Client: My target is large ribosomal subunit protein eL38 from Saccharomycetales: MAREITDIKQFVELARRSDVKTATIKTHTISKSNGKKVNQTKFKVRGTKYLYTLIVNDEGKAKKLVQALPPTLKVTQV

My starting antibody Fv, numbered sequentially along each chain, is: VH: EVQLVESGGGLVQPGGSLRLSCAASEFTPHFIEYSWVRQAPGKGLEWVSVISSSGSTDYADSVKGRFTISRDSSKNTLYLQMNSLRAEDTAVYYCARFNIIKQRTYWGQGTLVTVSS VL: DIQMTQPPSPLFASVGDRVTITCRASQSISSFLAWYQQKPGKAPKLLIYKASSLQSGVPSRFSGSGSETEFTLTISSLQPDDFATYYCQQFFSDPWTFGQGTKVEIK

Co-folded model of the target and the binder:
């Protein structure tokens, strides 16, 4: 099952759980209604029951999130 | 494997200018930061400047206001514009690529800049 | 700025020795630390990334350990090719500061 998390701190705490071993990072280009393009980065961690997703629209915050993930977490960029 | 090749080094007088180039075999936009690192003769490594995937730049205090990092993604090329050069800027200048996700770095071979009368 | 401190150079060792080089950060850098080997006239070569992960093509006698503020590069049995200068570098915050280097020289 999938769940969206909106709080970066809460997502980091989820990533530290013993049942969370892997994370994936994917960046999508999203077109806004005014024709401008924005990069959106999705972070996904797999727990026992849920796939948790955090959506980050700011690359600076995305970088800081990568730095906050547990060093033992297996991170894959898609 | 990412390949980085620096060019543009040479001998220049104090107060002069040089532009260094770094050609990359690939230029990916996300979670990659490019930097210049220099090494004065017989000294350690010194970080000079960085440009992030979003285009944000930062500089060491010793070069702020004199050096400008930039990139041209269409040419897979990173630049360092060096103005108002001083004798203490004499060094081998390396281009470096850092993958934030994998936490891996790749380095070029370096290009020598000599600032001397 | 985060200061990275390595022991003074040189460190004298013989072929076959176990060599340990430490690197201390002035504040926590998680595991955002790399180890490099550099020989004269050459660019630095990445040995260890993420504090403990061995770079592809690097001999298994090299290993890294530590986190937060204290990090160690170990060469389990020193070989002739390992006489070089070793640097640590942090990637936690700008500027990406280096240790001053530790030169391993023949005893």
């Amino acid at each position: 099952m999938a769940r969206e998390i909106t709080d970066i701190k809460q997502f980091v705490e989820l990533a530290r759980r013993s049942d969370v071993k892997t994370a994936t990072i994917k960046t999508h280009t999203i077109s806004k209604s005014n024709g401008k393009k924005v990069n959106q980065t999705k972070f996904k961690v797999r727990g026992t029951k849920y796939l948790y997703t955090l959506i980050v629209n700011d690359e600076g915050k995305a970088k800081k999130l990568v730095q906050a993930l547990p060093p033992t977490l297996k991170v894959t960029q898609v | 494997e990412v390949q980085l090749v620096e060019s543009g080094g040479g001998l220049v007088q104090p107060g002069g200018s040089l532009r260094l180039s770094c050609a990359a075999s690939e230029f990916t936009p996300h979670f990659i930061e490019y930097s210049w690192v220099r090494q004065a003769p017989g000294k350690g490594l010194e970080w000079v400047s960085v440009i992030s995937s979003s285009g944000s730049t930062d500089y060491a205090d010793s070069v702020k206001g004199r050096f400008t990092i930039s990139r041209d993604s269409s040419k897979n090329t990173l630049y360092l514009q060096m103005n108002s050069l001083r004798a203490e800027d004499t060094a081998v200048y390396y281009c470096a690529r850092f993958n934030i996700i994998k936490q891996r770095t790749y380095w070029g071979q370096g290009t020598l800049v000599t600032v001397s009368s | 700025d985060i200061q990275m401190t390595q022991p003074p150079s040189p460190l004298f060792a013989s072929v076959g020795d176990r060599v340990t080089i430490t690197c201390r950060a002035s504040q926590s850098i998680s595991s955002f630390l790399a180890w490099y080997q550099q020989k004269p006239g050459k660019a630095p070569k990445l040995l260890i990334y993420k504090a403990s992960s061995l770079q592809s093509g690097v001999p298994s006698r090299f290993s890294g350990s530590g986190s937060e503020t204290e990090f160690t590069l170990t060469i389990s049995s020193l070989q002739p090719d390992d006489f070089a200068t070793y640097y640590c570098q942090q990637f936690f915050s700008d500027p990406w500061t280096f240790g001053q280097g530790t030169k391993v020289e023949i005893k």

How does it sit?

Consultant: All structures and outcomes here are computed, not measured. The Fv lies across a target helix and neighbouring strands. Heavy-chain Phe31, Ile100 and Ile101 cover a patch around target Ile25, Ala62 and Val66. Heavy-chain His30 rests on the strands, Glu33 pairs with target Lys63, and Ser53 hydrogen-bonds to target Glu59. Light-chain Phe32 and Phe92 meet target Gln67.

Client: Does heavy-chain F31L + light-chain F32R damage the interface?

Consultant: No, it likely benefits binding. In CDR-H1, Phe31 touches target Ile25, Thr41, Ala62 and Val66; Leu31 keeps Ala62 and meets Glu59, adding a backbone hydrogen bond. Arg32 still lies against target Gln67 and bonds to its backbone, while light-chain Phe92 loses its bond. This mutant becomes the template, though neither substitution can be credited separately.

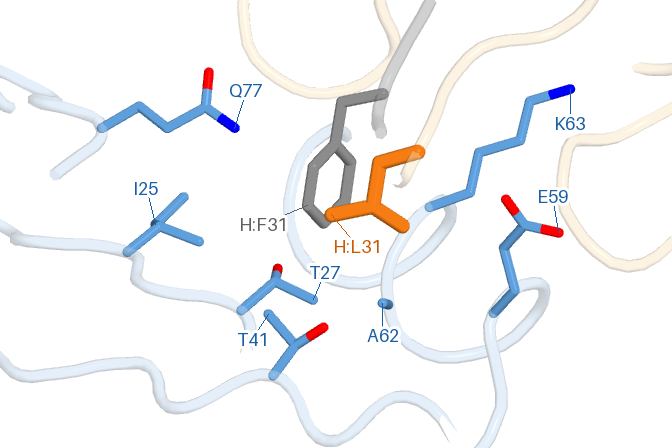
Heavy-chain F31L near target Ile25, Glu59 and Ala62, with the old side chain gray, the new orange and the target blue. In every panel, a dashed line is a polar contact in that particular model; the description keeps to bonds found in a majority of the models.

Client: In which direction does heavy-chain D58Y push binding?

Consultant: Upward, by prediction, so it stays. Neither residue at this CDR-H2 position holds a target contact. Target Glu59 gains contact with heavy-chain His30 and loses a backbone bond from heavy-chain Ser54, which hardly explains the gain.

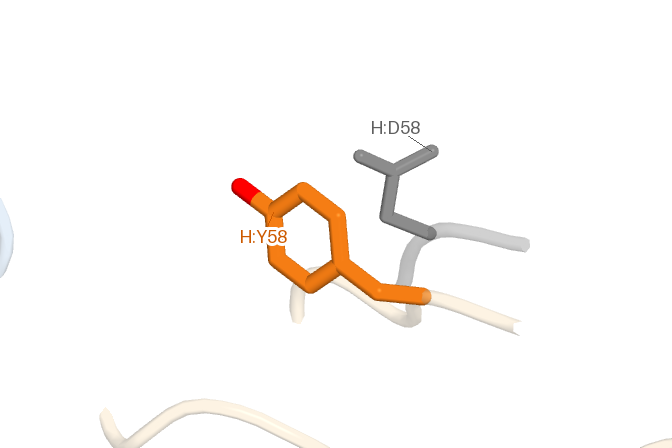
Heavy-chain D58Y, with no target residue near enough to draw.

Client: Does heavy-chain P29N + light-chain W96Y move affinity up or down?

Consultant: Up, as modelled, and both join the template. Two previously unengaged positions gain hydrogen bonds: Asn29 to target Asn39, and Tyr96, in CDR-L3, to target Lys63. Light-chain Phe92 also regains its bond. Either new polar group could be responsible.

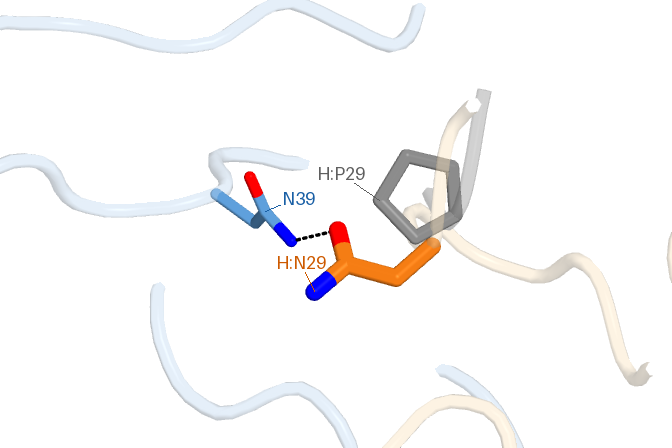
Heavy-chain P29N beside target Asn39.

Client: How does heavy-chain L31Q + light-chain F91W compare with the template?

Consultant: It probably underperforms badly. Leu31 nestles against target Glu59, Ala62 and Lys63, while Phe91 only grazes target Gln67. The mutant cannot be placed reliably, so blaming glutamine's polarity or tryptophan's bulk is guesswork.

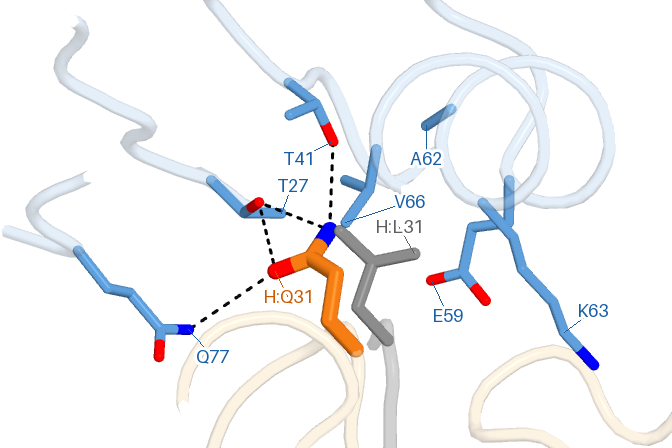
Heavy-chain L31Q among target Glu59, Ala62 and Lys63.

Client: Is heavy-chain I101M + light-chain F92L neutral for binding?

Consultant: No, it's predicted to be very detrimental. Yet Met101, in CDR-H3, still touches target Ile25 and Gln77, and Leu92 keeps the backbone bond to target Gln67. Heavy-chain His30 trades target His28 and Gln40 for bonds to Thr27 and Glu59, but the contacts don't clearly explain such a loss.

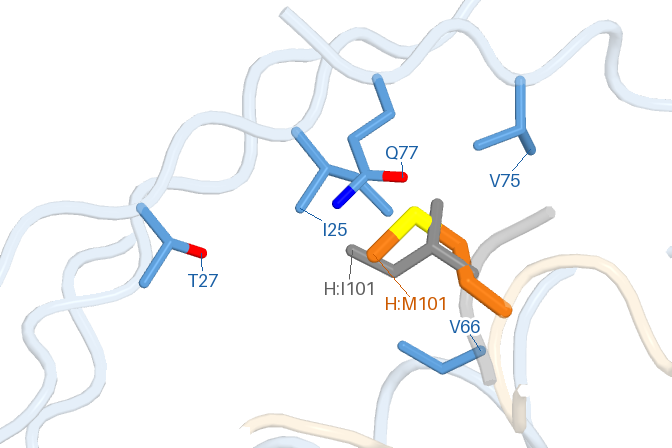
Heavy-chain I101M near target Ile25 and Gln77.

Client: Would heavy-chain L31F alone harm the interface?

Consultant: Yes, binding likely suffers. Phenylalanine returns to its original patch and gives up leucine's backbone bond to target Glu59, while heavy-chain His30 loses target His28, Gln40 and Thr41. The ring may displace its neighbour from the strands.

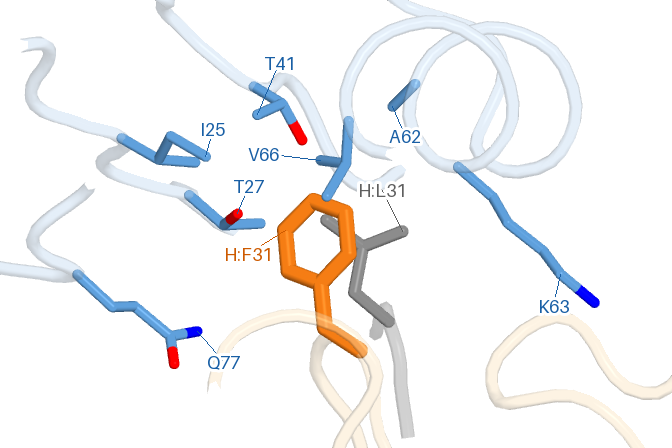
Heavy-chain L31F among target Ile25, Thr41, Ala62 and Val66.

Client: Which way does heavy-chain E33Q + light-chain D94Y send binding?

Consultant: Sharply downward in the prediction, with no dependable bound arrangement. Glu33 and Asp94 both form salt bridges with target Lys63. Removing both negative charges plausibly leaves that lysine uncompensated.

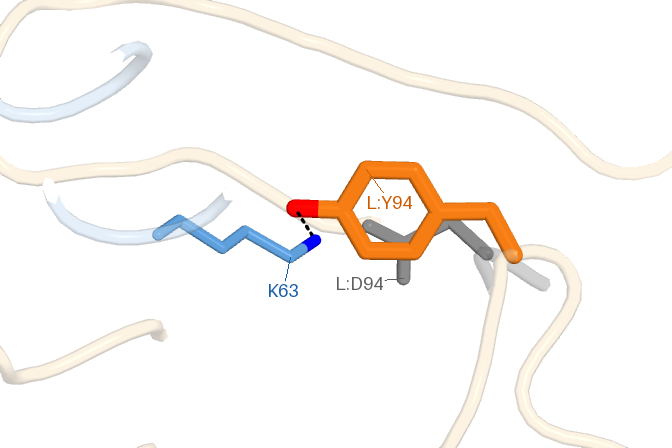
Light-chain D94Y beside target Lys63.

Client: I'd welcome your opinion on whether light-chain D94Y + Y96L raises or lowers affinity.

Consultant: It lowers expected affinity greatly. The substitutions remove a salt bridge and a hydrogen bond to target Lys63, and the Fv's placement becomes uncertain. Keeping heavy-chain Glu33 apparently isn't enough.

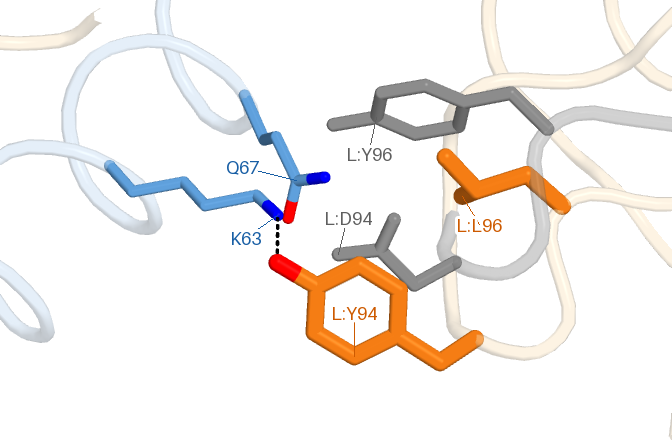
Light-chain D94Y + Y96L near target Lys63 and Gln67.

Client: Evaluate heavy-chain L31W + N99T against the template.

Consultant: It probably falls short. Trp31 reaches target Ile25 and Val66 and bonds to Thr27, but leaves Glu59, and heavy-chain His30 loses the same contacts as with phenylalanine. Thr99 also drops Asn99's hydrogen bond to target Gln77, so either substitution may cost something.

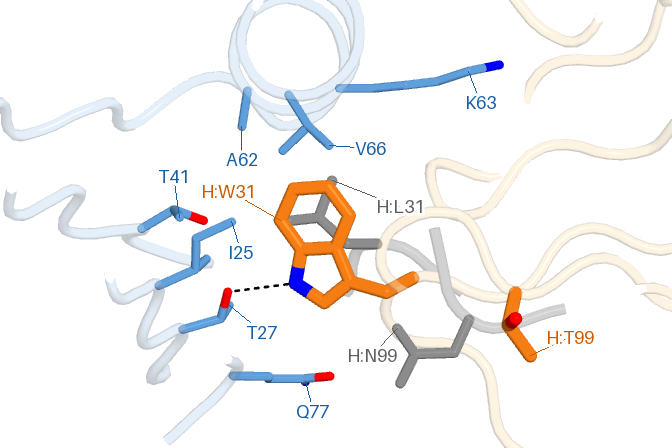
Heavy-chain L31W + N99T near target Ile25, Thr27 and Gln77.

Client: Is heavy-chain S53D a neutral change?

Consultant: No, computed binding is far worse. Ser53, in CDR-H2, sits against target Glu59, and aspartate puts a second negative charge there. Repulsion is the likely cause, and heavy-chain His30 and Leu31 also lose their bonds to target Thr41 and Glu59.

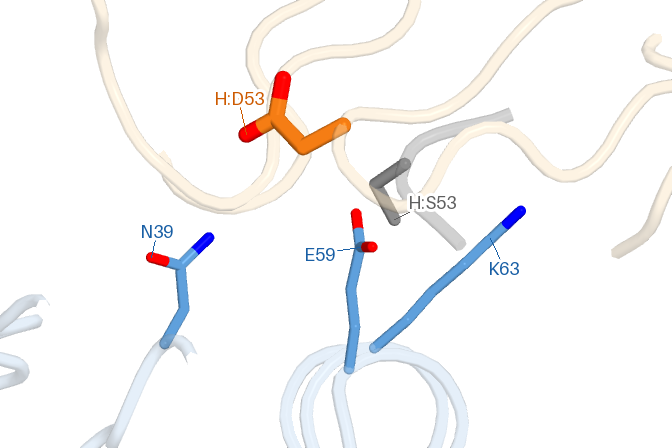
Heavy-chain S53D near target Asn39, Glu59 and Lys63.

Client: Can you tell me whether heavy-chain L31F + I100V damages the interface?

Consultant: Yes, binding likely weakens. Phe31 again leaves target Glu59, and heavy-chain His30 sheds strand contacts. Ile100 presses on target Lys63 and Val66, which the shorter valine only brushes. Since L31F is unfavorable alone, valine's share is unclear.

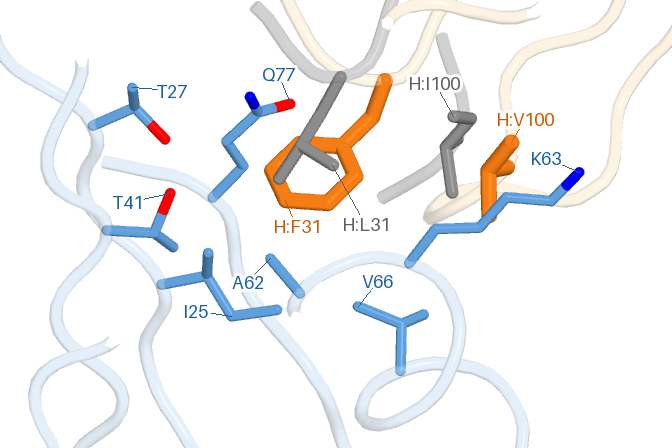
Heavy-chain L31F + I100V near target Ile25, Lys63 and Val66.

Client: Where does heavy-chain I101V + light-chain S31I take binding?

Consultant: Far downward, as modelled. Val101 keeps target Ile25 and Gln77 and adds Val66 and Val75, while Ile31 settles on target Pro71, which serine scarcely reaches. Heavy-chain His30 and Leu31 lose some packing, however. New local contacts need not improve the whole interface.

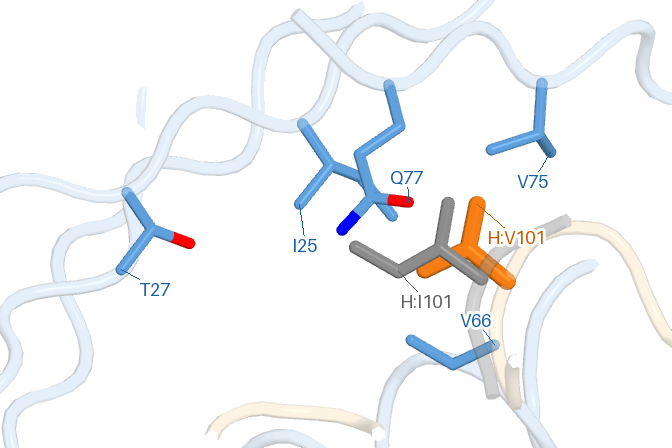
Heavy-chain I101V among target Ile25, Val66, Val75 and Gln77.

Client: Does heavy-chain L31Q by itself push affinity up or down?

Consultant: Steeply down, by prediction, with no trustworthy placement. So this substitution suffices without light-chain F91W. Glutamine is close to leucine in size, but its amide probably suits the nonpolar surface around target Ala62 poorly.

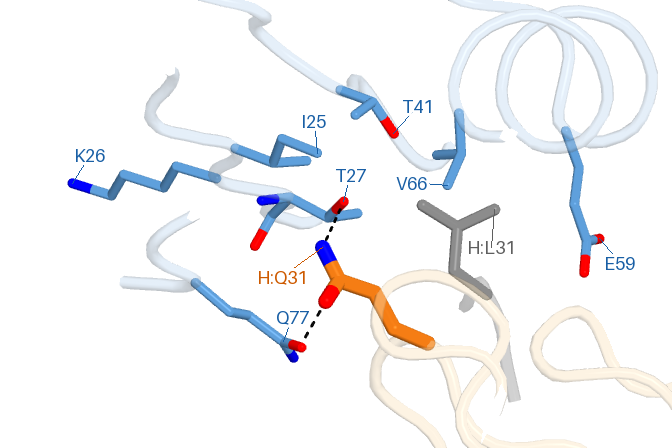
Heavy-chain L31Q near target Ile25, Thr41 and Glu59.

Client: How does heavy-chain H30N + light-chain R32D fare against the template?

Consultant: It probably does much worse. His30 spans target Thr27, His28, Asn39 and Gln40 and bonds to Thr41; Arg32 touches target Gln67 and bonds to Val66's backbone. Asparagine is smaller and aspartate cannot donate that bond, but without a reliable structure these remain suspicions.

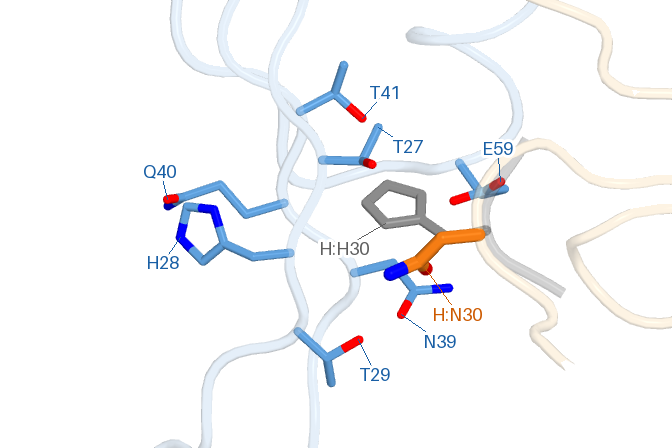
Heavy-chain H30N, overlaid on the template's pose, near target Thr27, His28, Asn39 and Thr41.

Client: Does heavy-chain S54T + K102T leave binding unchanged?

Consultant: No, it's predicted to be beneficial, and both are kept. Thr54 rests on target Glu59 as serine does, while Thr102 has much less contact than lysine with target Gln77. Light-chain Phe92 and Tyr96 lose their hydrogen bonds, so the contacts leave this gain unexplained.

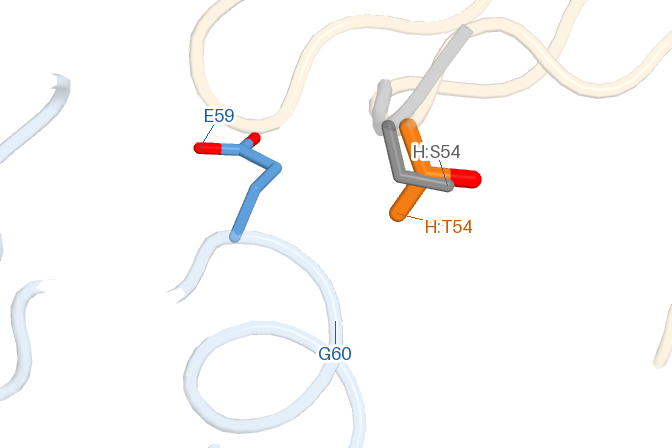
Heavy-chain S54T beside target Glu59 and Gly60.

Client: Which design comes out best?

Consultant: This latest template, with heavy-chain P29N + F31L + S54T + D58Y + K102T and light-chain F32R + W96Y. It has a confidently modelled interface and far better predicted binding than the start: VH: EVQLVESGGGLVQPGGSLRLSCAASEFTNHLIEYSWVRQAPGKGLEWVSVISSTGSTYYADSVKGRFTISRDSSKNTLYLQMNSLRAEDTAVYYCARFNIITQRTYWGQGTLVTVSS VL: DIQMTQPPSPLFASVGDRVTITCRASQSISSRLAWYQQKPGKAPKLLIYKASSLQSGVPSRFSGSGSETEFTLTISSLQPDDFATYYCQQFFSDPYTFGQGTKVEIK

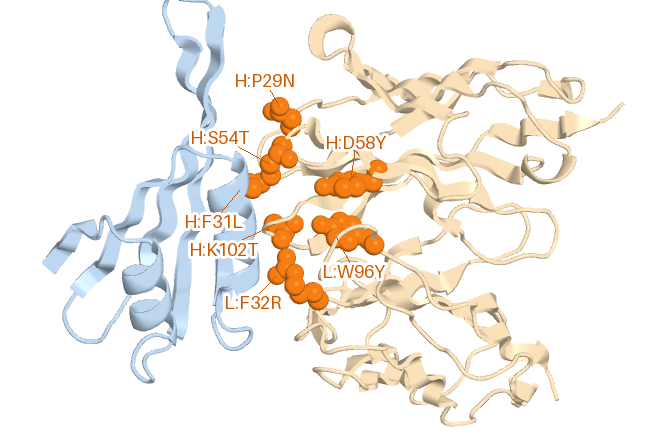
The final complex, with the target pale blue, the binder pale orange and side chains differing from the start as orange spheres.

Client: What does this target want from a binder?

Consultant: Along its helix, the predictions favor leucine at heavy-chain 31, nonpolar heavy-chain Ile100, and acids at heavy-chain 33 and light-chain 94 around target Lys63. Small, uncharged heavy-chain Ser53 and Thr54 face target Glu59, and light-chain Arg32 reaches target Gln67. On the strands, they favor hydrogen-bonding heavy-chain Asn29, His30 and Asn99, with Ile101 against target Ile25. Many of these preferences rest on paired substitutions, and heavy-chain Tyr58 helps without steady contact.

They argue against aromatics or glutamine at heavy-chain 31, negative charge beside target Glu59, stripping target Lys63 of its acidic partners, and added packing that comes at the expense of heavy-chain His30's hold on the strands.